Recognition of a T9SS sorting domain by a helical minibinder

The target is a T9SS type A sorting domain-containing protein from Flavobacteriales. Its site combines a surface of beta strands with an adjoining loop, and the binder, a 74-residue miniprotein, lays two helices against it.

Target sequence: MRKFLFLFLFGIIGFGQMKAQSFQMGKSPQAANDKELIAYPNPAKDFLYLKTTDPNVKIKSATFYSILGNVVADVQINANYSEIRIDKLKQGRYLMRYVLSNNTQKIIQIIKQ

Starting binder sequence: SEEEKEEELEALREQLEFLKVFLKNEEKNYAKLKKALKKDPGDKKLQKRVKEYSDFEKFLKEEIRKIEEELAAN

Here is the predicted structure of the unmutated complex.
């Protein structure tokens, strides 16, 4: 799998969660305790930052999908923090699927401004 | 508080609608990829894409089910 440094947008769900202490995307995680990744800011303009809440857990990868279901970015990270440039993505809503080193998979809606 | 709970439920409903649109489009793409693979079964790029779409479709359906279950409980 190739490493790509791609730029992504925060989703509306993350946005609402971020603003109202639902800011934590993990208020309603995929599993009961999957508030394992913070993605900010959301909405995002040029950069999206990803950080695991547990420093012993790394982000393996993040895959970004347009609303049409096409992969628009696929980023290999292998770290507990990453900066992703999203300045070239069109304004709109995207789905980010991430995989953690503990094999947890989750989705976050990203809004690109 | 009740206001925070209502905001959270509204966010889940918006997420659910977004995921349903996404799944509908993903299913269209998956069907096209399966058809293409039947015409060229040895194409390794198509094999990988078909598997990726199939795995992602299953994942999306499960996420939708979880949200629907949470909404029904509230």

The target's strands display Y65, L95 and I107 among polar residues such as R93, R97 and Q105, while its loop runs from S66 to G69. In the starting design, the first helix covers the strands and loop with F18, L19, V21 and F22, and hydrogen-bonds to the loop backbone through N25 and N29. The second helix contributes Y53, F56, F59 and E63.

Both the structures and the binding outcomes are computational predictions, and none has been measured by experiment. Each step mutates the running best, initially the starting design, and is compared with it.

Step 1 changes L to A at position 19 and Y to F at position 53, and the variant ranks about the same. Binder L19 originally rests on target L95 and I107, and binder Y53 hydrogen-bonds to the backbone of target G69. The mutations remove nonpolar bulk and a hydroxyl, but the new pose is too uncertain to show why this is tolerated. Neither is kept.

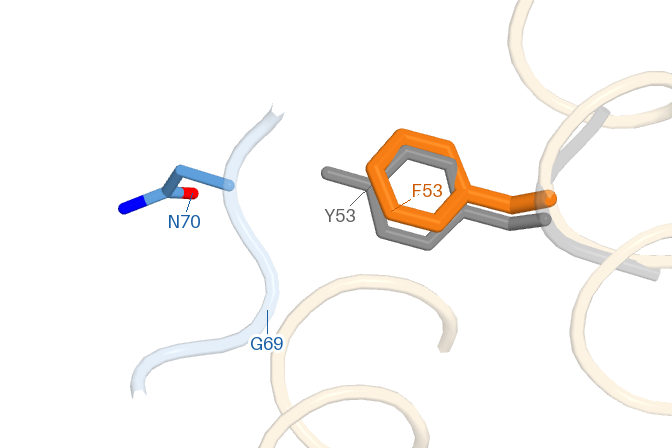
Y to F at position 53, overlaid on the earlier pose near target G69 and N70, with the old side chain gray, the new one orange and target residues blue. Throughout, dashed lines are the polar contacts of just the one model drawn; the discussion ignores those that don't recur across predictions.

Step 2, F to S at position 22 with K to G at position 66, is predicted to impair binding. Binder F22 spans target Y65, S66, I67, G69 and L95, whereas binder K66 has no lasting contact. The variant cannot be placed reliably. Serine probably leaves the ring's footprint uncovered, though glycine may also weaken the second helix.

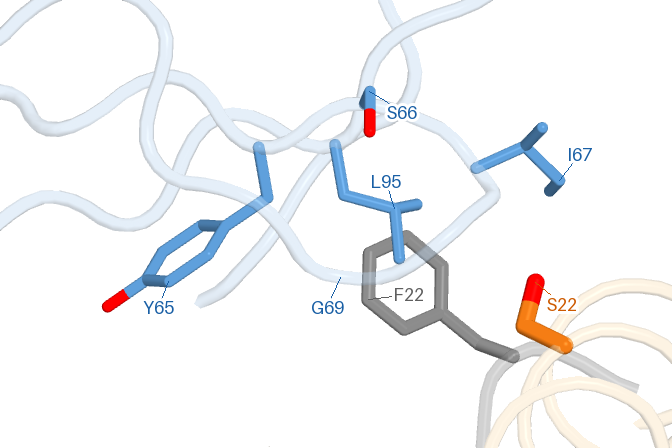
F to S at position 22, with target Y65, S66, I67, G69 and L95.

Step 3 pairs F to K at position 18 with E to S at position 63, and ranks lower. Binder F18 lies against target I67, R93, L95 and Q109, and binder E63 against target I107. No dependable pose emerges afterward, but lysine would bring positive charge near target R93, and serine may be too short to reach the strand.

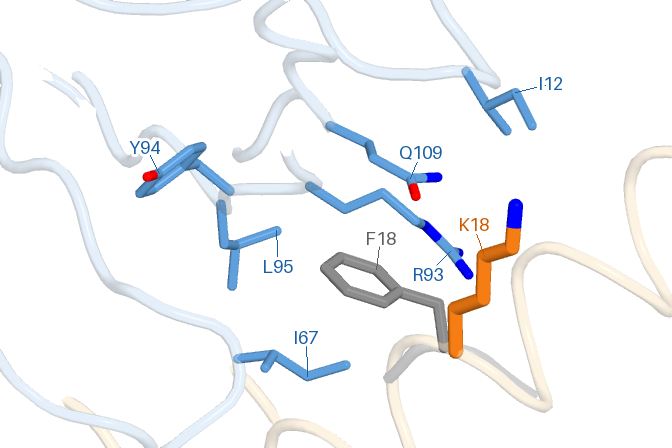
F to K at position 18, overlaid on the earlier pose near target I67, R93, L95 and Q109.

Step 4 introduces A to L at position 11 and E to F at position 63, giving a poorer predicted binder. Binder A11 has no regular partner, while binder E63 leans on target I107. Both replacements add hydrophobic surface, but their placement is unresolved, so the contacts do not explain the decline.

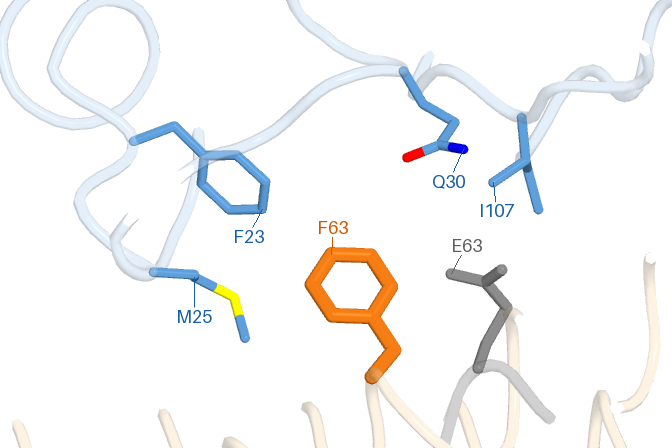
E to F at position 63, with target F23, M25, Q30 and I107.

In step 5, F to R at position 18 and N to E at position 25 are predicted to diminish binding. Binder N25 touches target L68 and hydrogen-bonds to the backbone of I67. Glutamate cannot donate a hydrogen bond as asparagine can, and arginine trades the binder's F18 ring for a charge near target R93. Either could be responsible, since the resulting pose is uncertain.

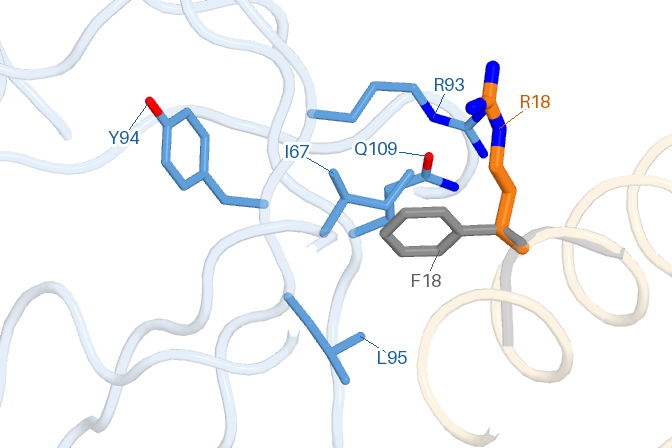
F to R at position 18, overlaid on the earlier pose near target I67, R93, Y94, L95 and Q109.

Step 6, Q to F at position 15, is predicted to improve binding greatly. Binder Q15 makes no consistent contact, but phenylalanine reaches from the first helix onto target L95, I107, I108 and Q109. The pose shifts, bringing binder F18 against target Y94 and breaking the bond from binder Y53 to target G69. Burying more nonpolar strand surface probably outweighs that loss. This variant becomes the running best.

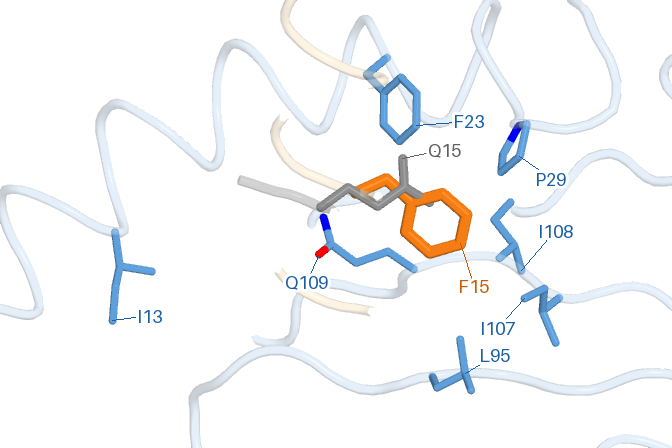
Q to F at position 15, with target L95, I107, I108 and Q109.

Step 7 combines E to A at position 7 with Y to H at position 30, and ranks higher. Neither first-helix position holds a stable contact before or after, so contacts do not explain the gain, although the pose shifts. Alanine's preference for helices may contribute. Both mutations join F15 in the running best.

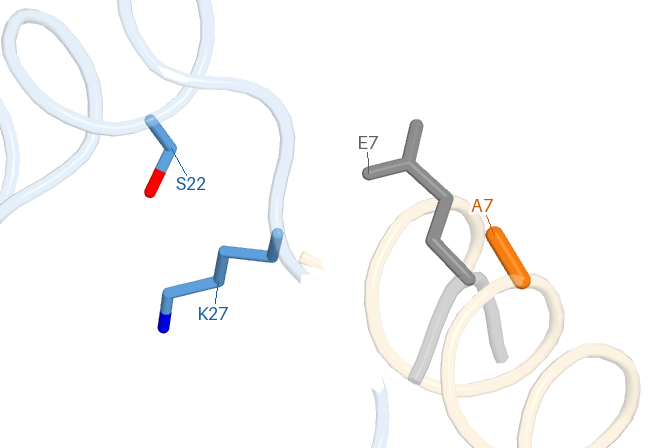
E to A at position 7, with target S22 and K27.

Step 8 changes E to D at position 4 and L to A at position 60, and the result is a much poorer predicted binder. Binder E4 only grazes target K19, and binder L60 brushes target L95 and I107. The variant has no well-defined pose. Leucine may support the helices just behind the interface, a role that would exceed its light contact with the target, but this step cannot separate the mutations.

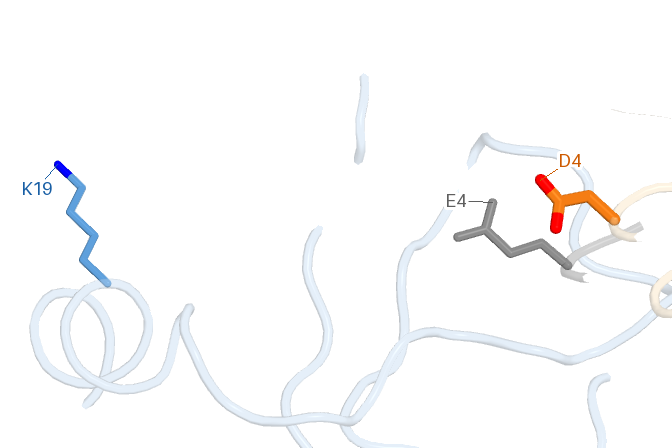
E to D at position 4, with target K19.

Step 9, L to I at position 12 with F to Q at position 59, ranks far lower. Binder F59 lies along target Q105, K106 and I107, of which glutamine retains only K106. The binder adopts a different pose, and the faint contact of its position 12 moves from target P29 and Q30 to R93. Lost cover over target I107 may matter, as may the beta-branched isoleucine in a helix.

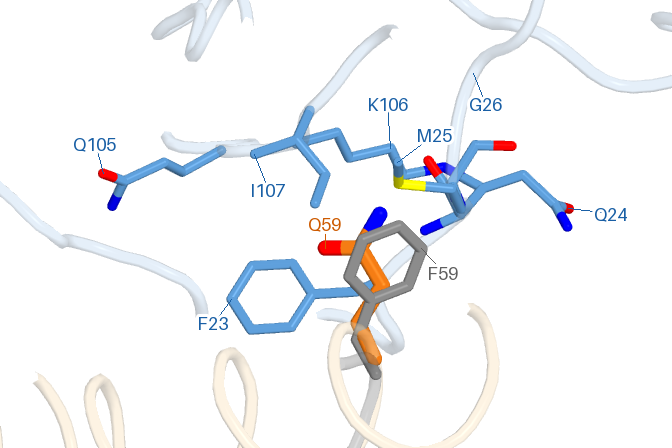
F to Q at position 59 near target Q105, K106 and I107, with the old binder overlaid on the new pose.

In step 10, F to Y at position 22 and E to T at position 26 are predicted to impair binding severely. Binder F22 sits where the target's loop meets Y65 and L95, and binder E26 skims target Y65 and G69. With no trustworthy new pose, one inference is that this junction has no room or partner for a hydroxyl. Threonine could also destabilize the helix.

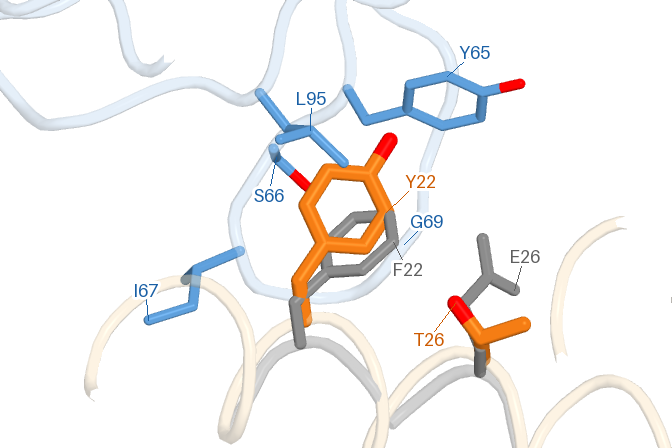
F to Y at position 22 and E to T at position 26, overlaid on the earlier pose near target Y65, I67, G69 and L95.

Step 11 changes N to K at position 25, and the variant ranks far lower. The short amide of binder N25 bonds to the backbone of target I67 while resting against L68. Lysine is longer and charged, and probably cannot reproduce that geometry. Its placement is uncertain, but the single mutation ties the decline to this position.

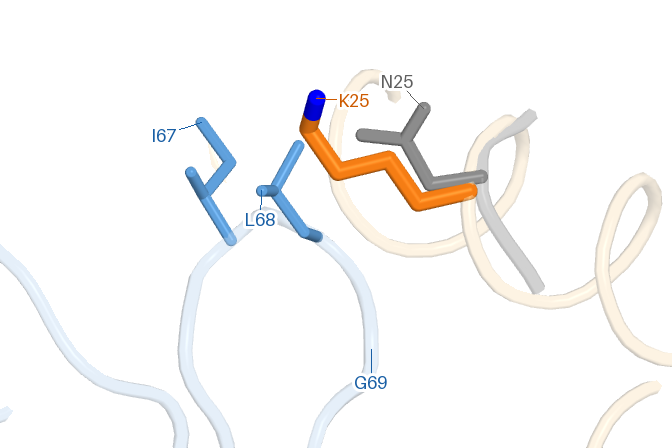
N to K at position 25, overlaid on the earlier pose near target I67, L68 and G69.

Step 12, E to R at position 26 with F to V at position 59, leaves predicted binding essentially unchanged. Binder R26 turns a glancing contact with target G69 into packing and a backbone hydrogen bond. Valine gives up the ring's contacts with target Q105 to I107 and merely brushes R97, while binder F56 reaches target I107 in the shifted pose. Gains and losses may cancel, and neither mutation is carried forward.

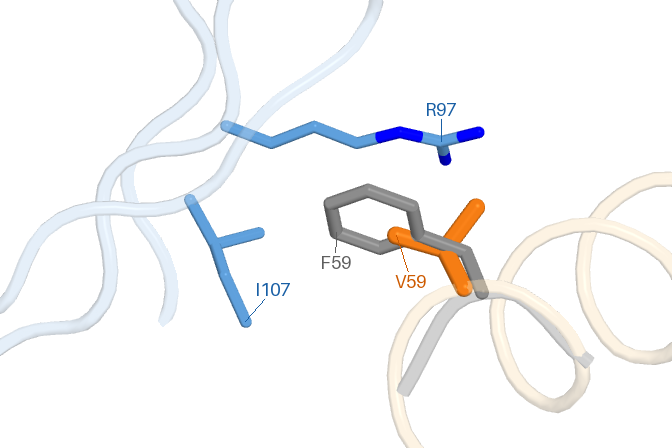
F to V at position 59 near target R97 and I107, with the old binder overlaid on the new pose.

Step 13 pairs E to D at position 26 with F to W at position 59, and is predicted to diminish binding sharply. Tryptophan keeps target Q105, K106 and I107 and adds R97, while aspartate makes no lasting contact. As the pose shifts, binder F22 loses target S66 and binder E63 loses target I107. The larger ring may gain its own contact at the expense of the overall fit.

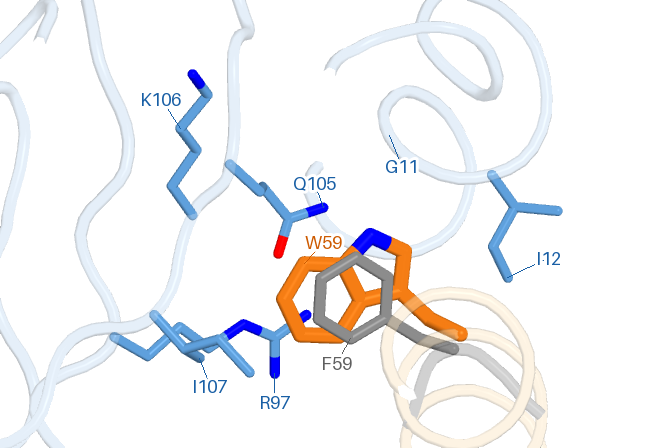
F to W at position 59 near target R97, Q105, K106 and I107, with the old binder overlaid on the new pose.

Step 14, E to R at position 8, ranks about level with the running best. Binder E8 has no steady partner, and arginine only grazes target N33 as the pose adjusts. Reversing this charge outside the main site appears to matter little, and the mutation is not kept.

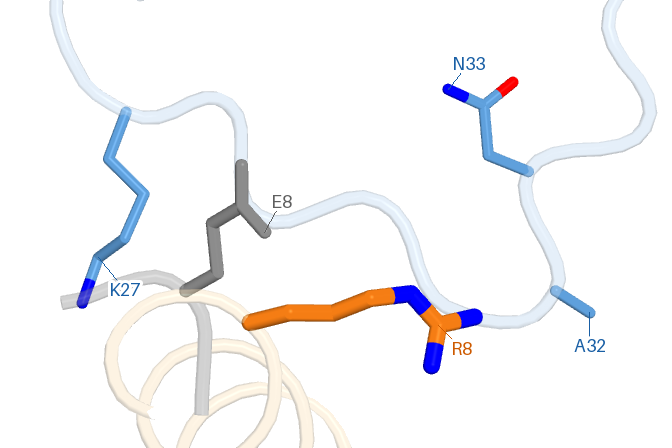
E to R at position 8, with target K27, A32 and N33.

Step 15 changes V to K at position 21, giving a far poorer predicted binder. Both side chains lie against target I67, and the shifted pose even brings binder F18 onto target Q109. The contacts alone therefore do not explain the loss. A likely cost is partly removing water from a charged side chain beside the nonpolar isoleucine.

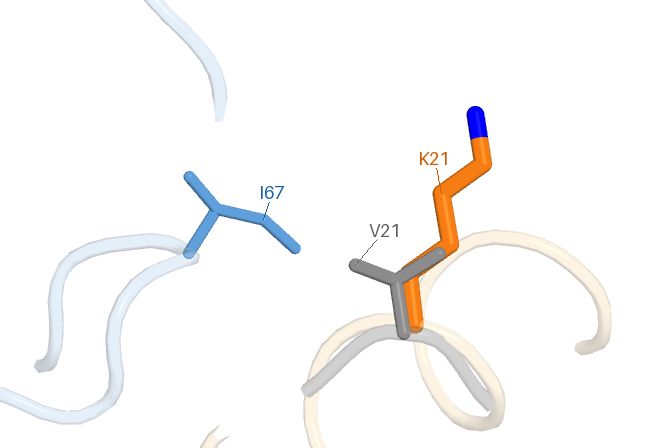
V to K at position 21, with target I67.

Step 16, F to Y at position 59 with E to K at position 70, ranks much lower. Tyrosine leaves target Q105, keeps K106 and I107, and hydrogen-bonds to the I107 backbone, while binder position 70 remains without a stable contact. In the shifted pose, binder F18 meets target S66, binder F56 meets target Q105, and binder E26 forms a salt bridge with target R97. However, binder F15 loses target I107 and I108, and binder V21 loses target I67. The new polar interactions apparently fail to repay the lost nonpolar packing.

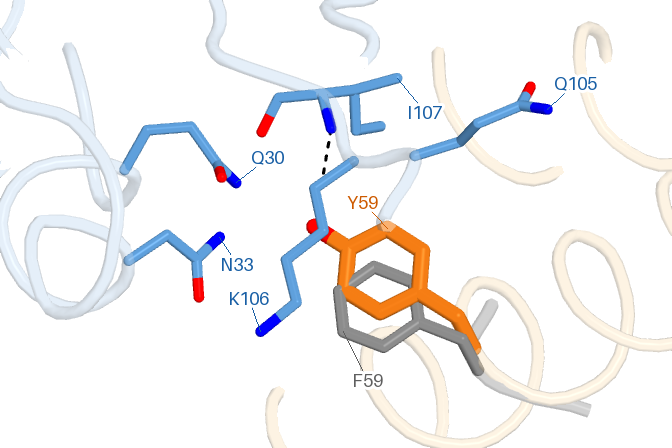
F to Y at position 59 near target Q105, K106 and I107, with the old binder overlaid on the new pose.

In step 17, E to D at position 4 and F to W at position 56 are predicted to boost binding. In the running best, binder F56 contacts target Y65 and R97, and tryptophan keeps both while extending over L95 and I107 as the pose shifts. Binder position 4 loses its faint contact with target K19. The broader ring is the likelier source of the gain, though it is not tested alone. Both mutations are kept.

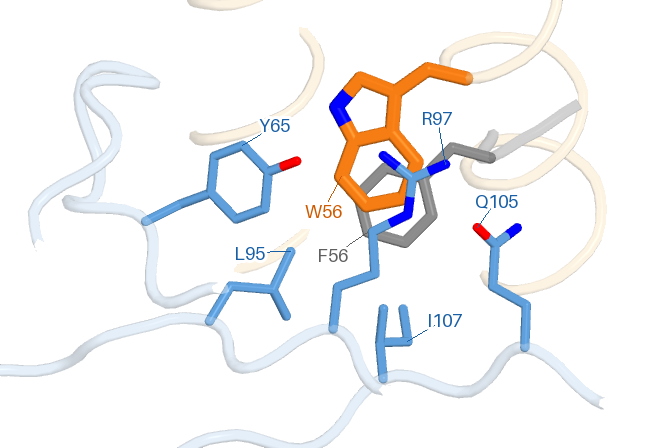
F to W at position 56, with target Y65, L95, R97, Q105 and I107.

The design from step 17 is the overall best. It carries D4, A7, F15, H30 and W56, ranks far higher than the start, and has a confidently modeled interface.

Final binder sequence: SEEDKEAELEALREFLEFLKVFLKNEEKNHAKLKKALKKDPGDKKLQKRVKEYSDWEKFLKEEIRKIEEELAAN

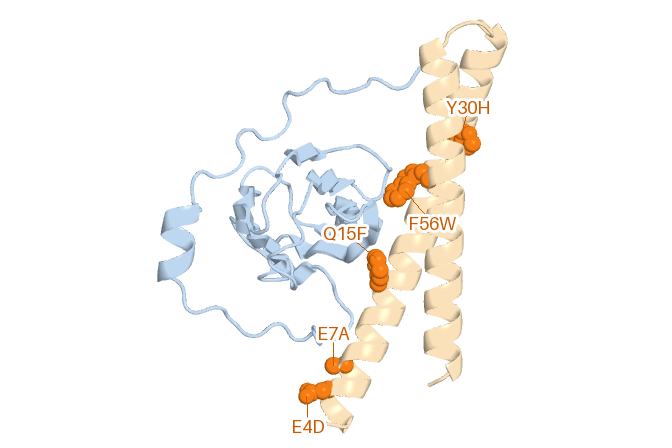
The whole final complex, with the target pale blue, the binder pale orange and the side chains that differ from the start as orange spheres.

The predictions favor a binder that covers the target's nonpolar strand surface around L95 and I107 with aromatic side chains. Phenylalanine at binder position 15 has the clearest support, and tryptophan at 56 appears to complement it from the second helix. Binder F18 and F22 link this surface to target I67, and every variant replacing either ranks lower, although each also carries another mutation. Binder L19, F59 and E63 complete the cover around target I107. Phenylalanine is the safest choice at 59, since variants with glutamine, tryptophan or tyrosine rank far lower, and valine breaks even in its one pairing, with arginine at 26.

At the target's loop, the predictions favor a small nonpolar residue such as valine at binder position 21 and asparagine at 25, with binder N29 making a further backbone hydrogen bond. They argue directly against lysine at 21 or 25, and more tentatively against positive charge at 18, a hydroxyl at 22, shortening binder L60 or replacing binder E63. An added hydrogen bond or a larger ring seems a poor trade when it pulls the rest of the binder off the target's nonpolar surface.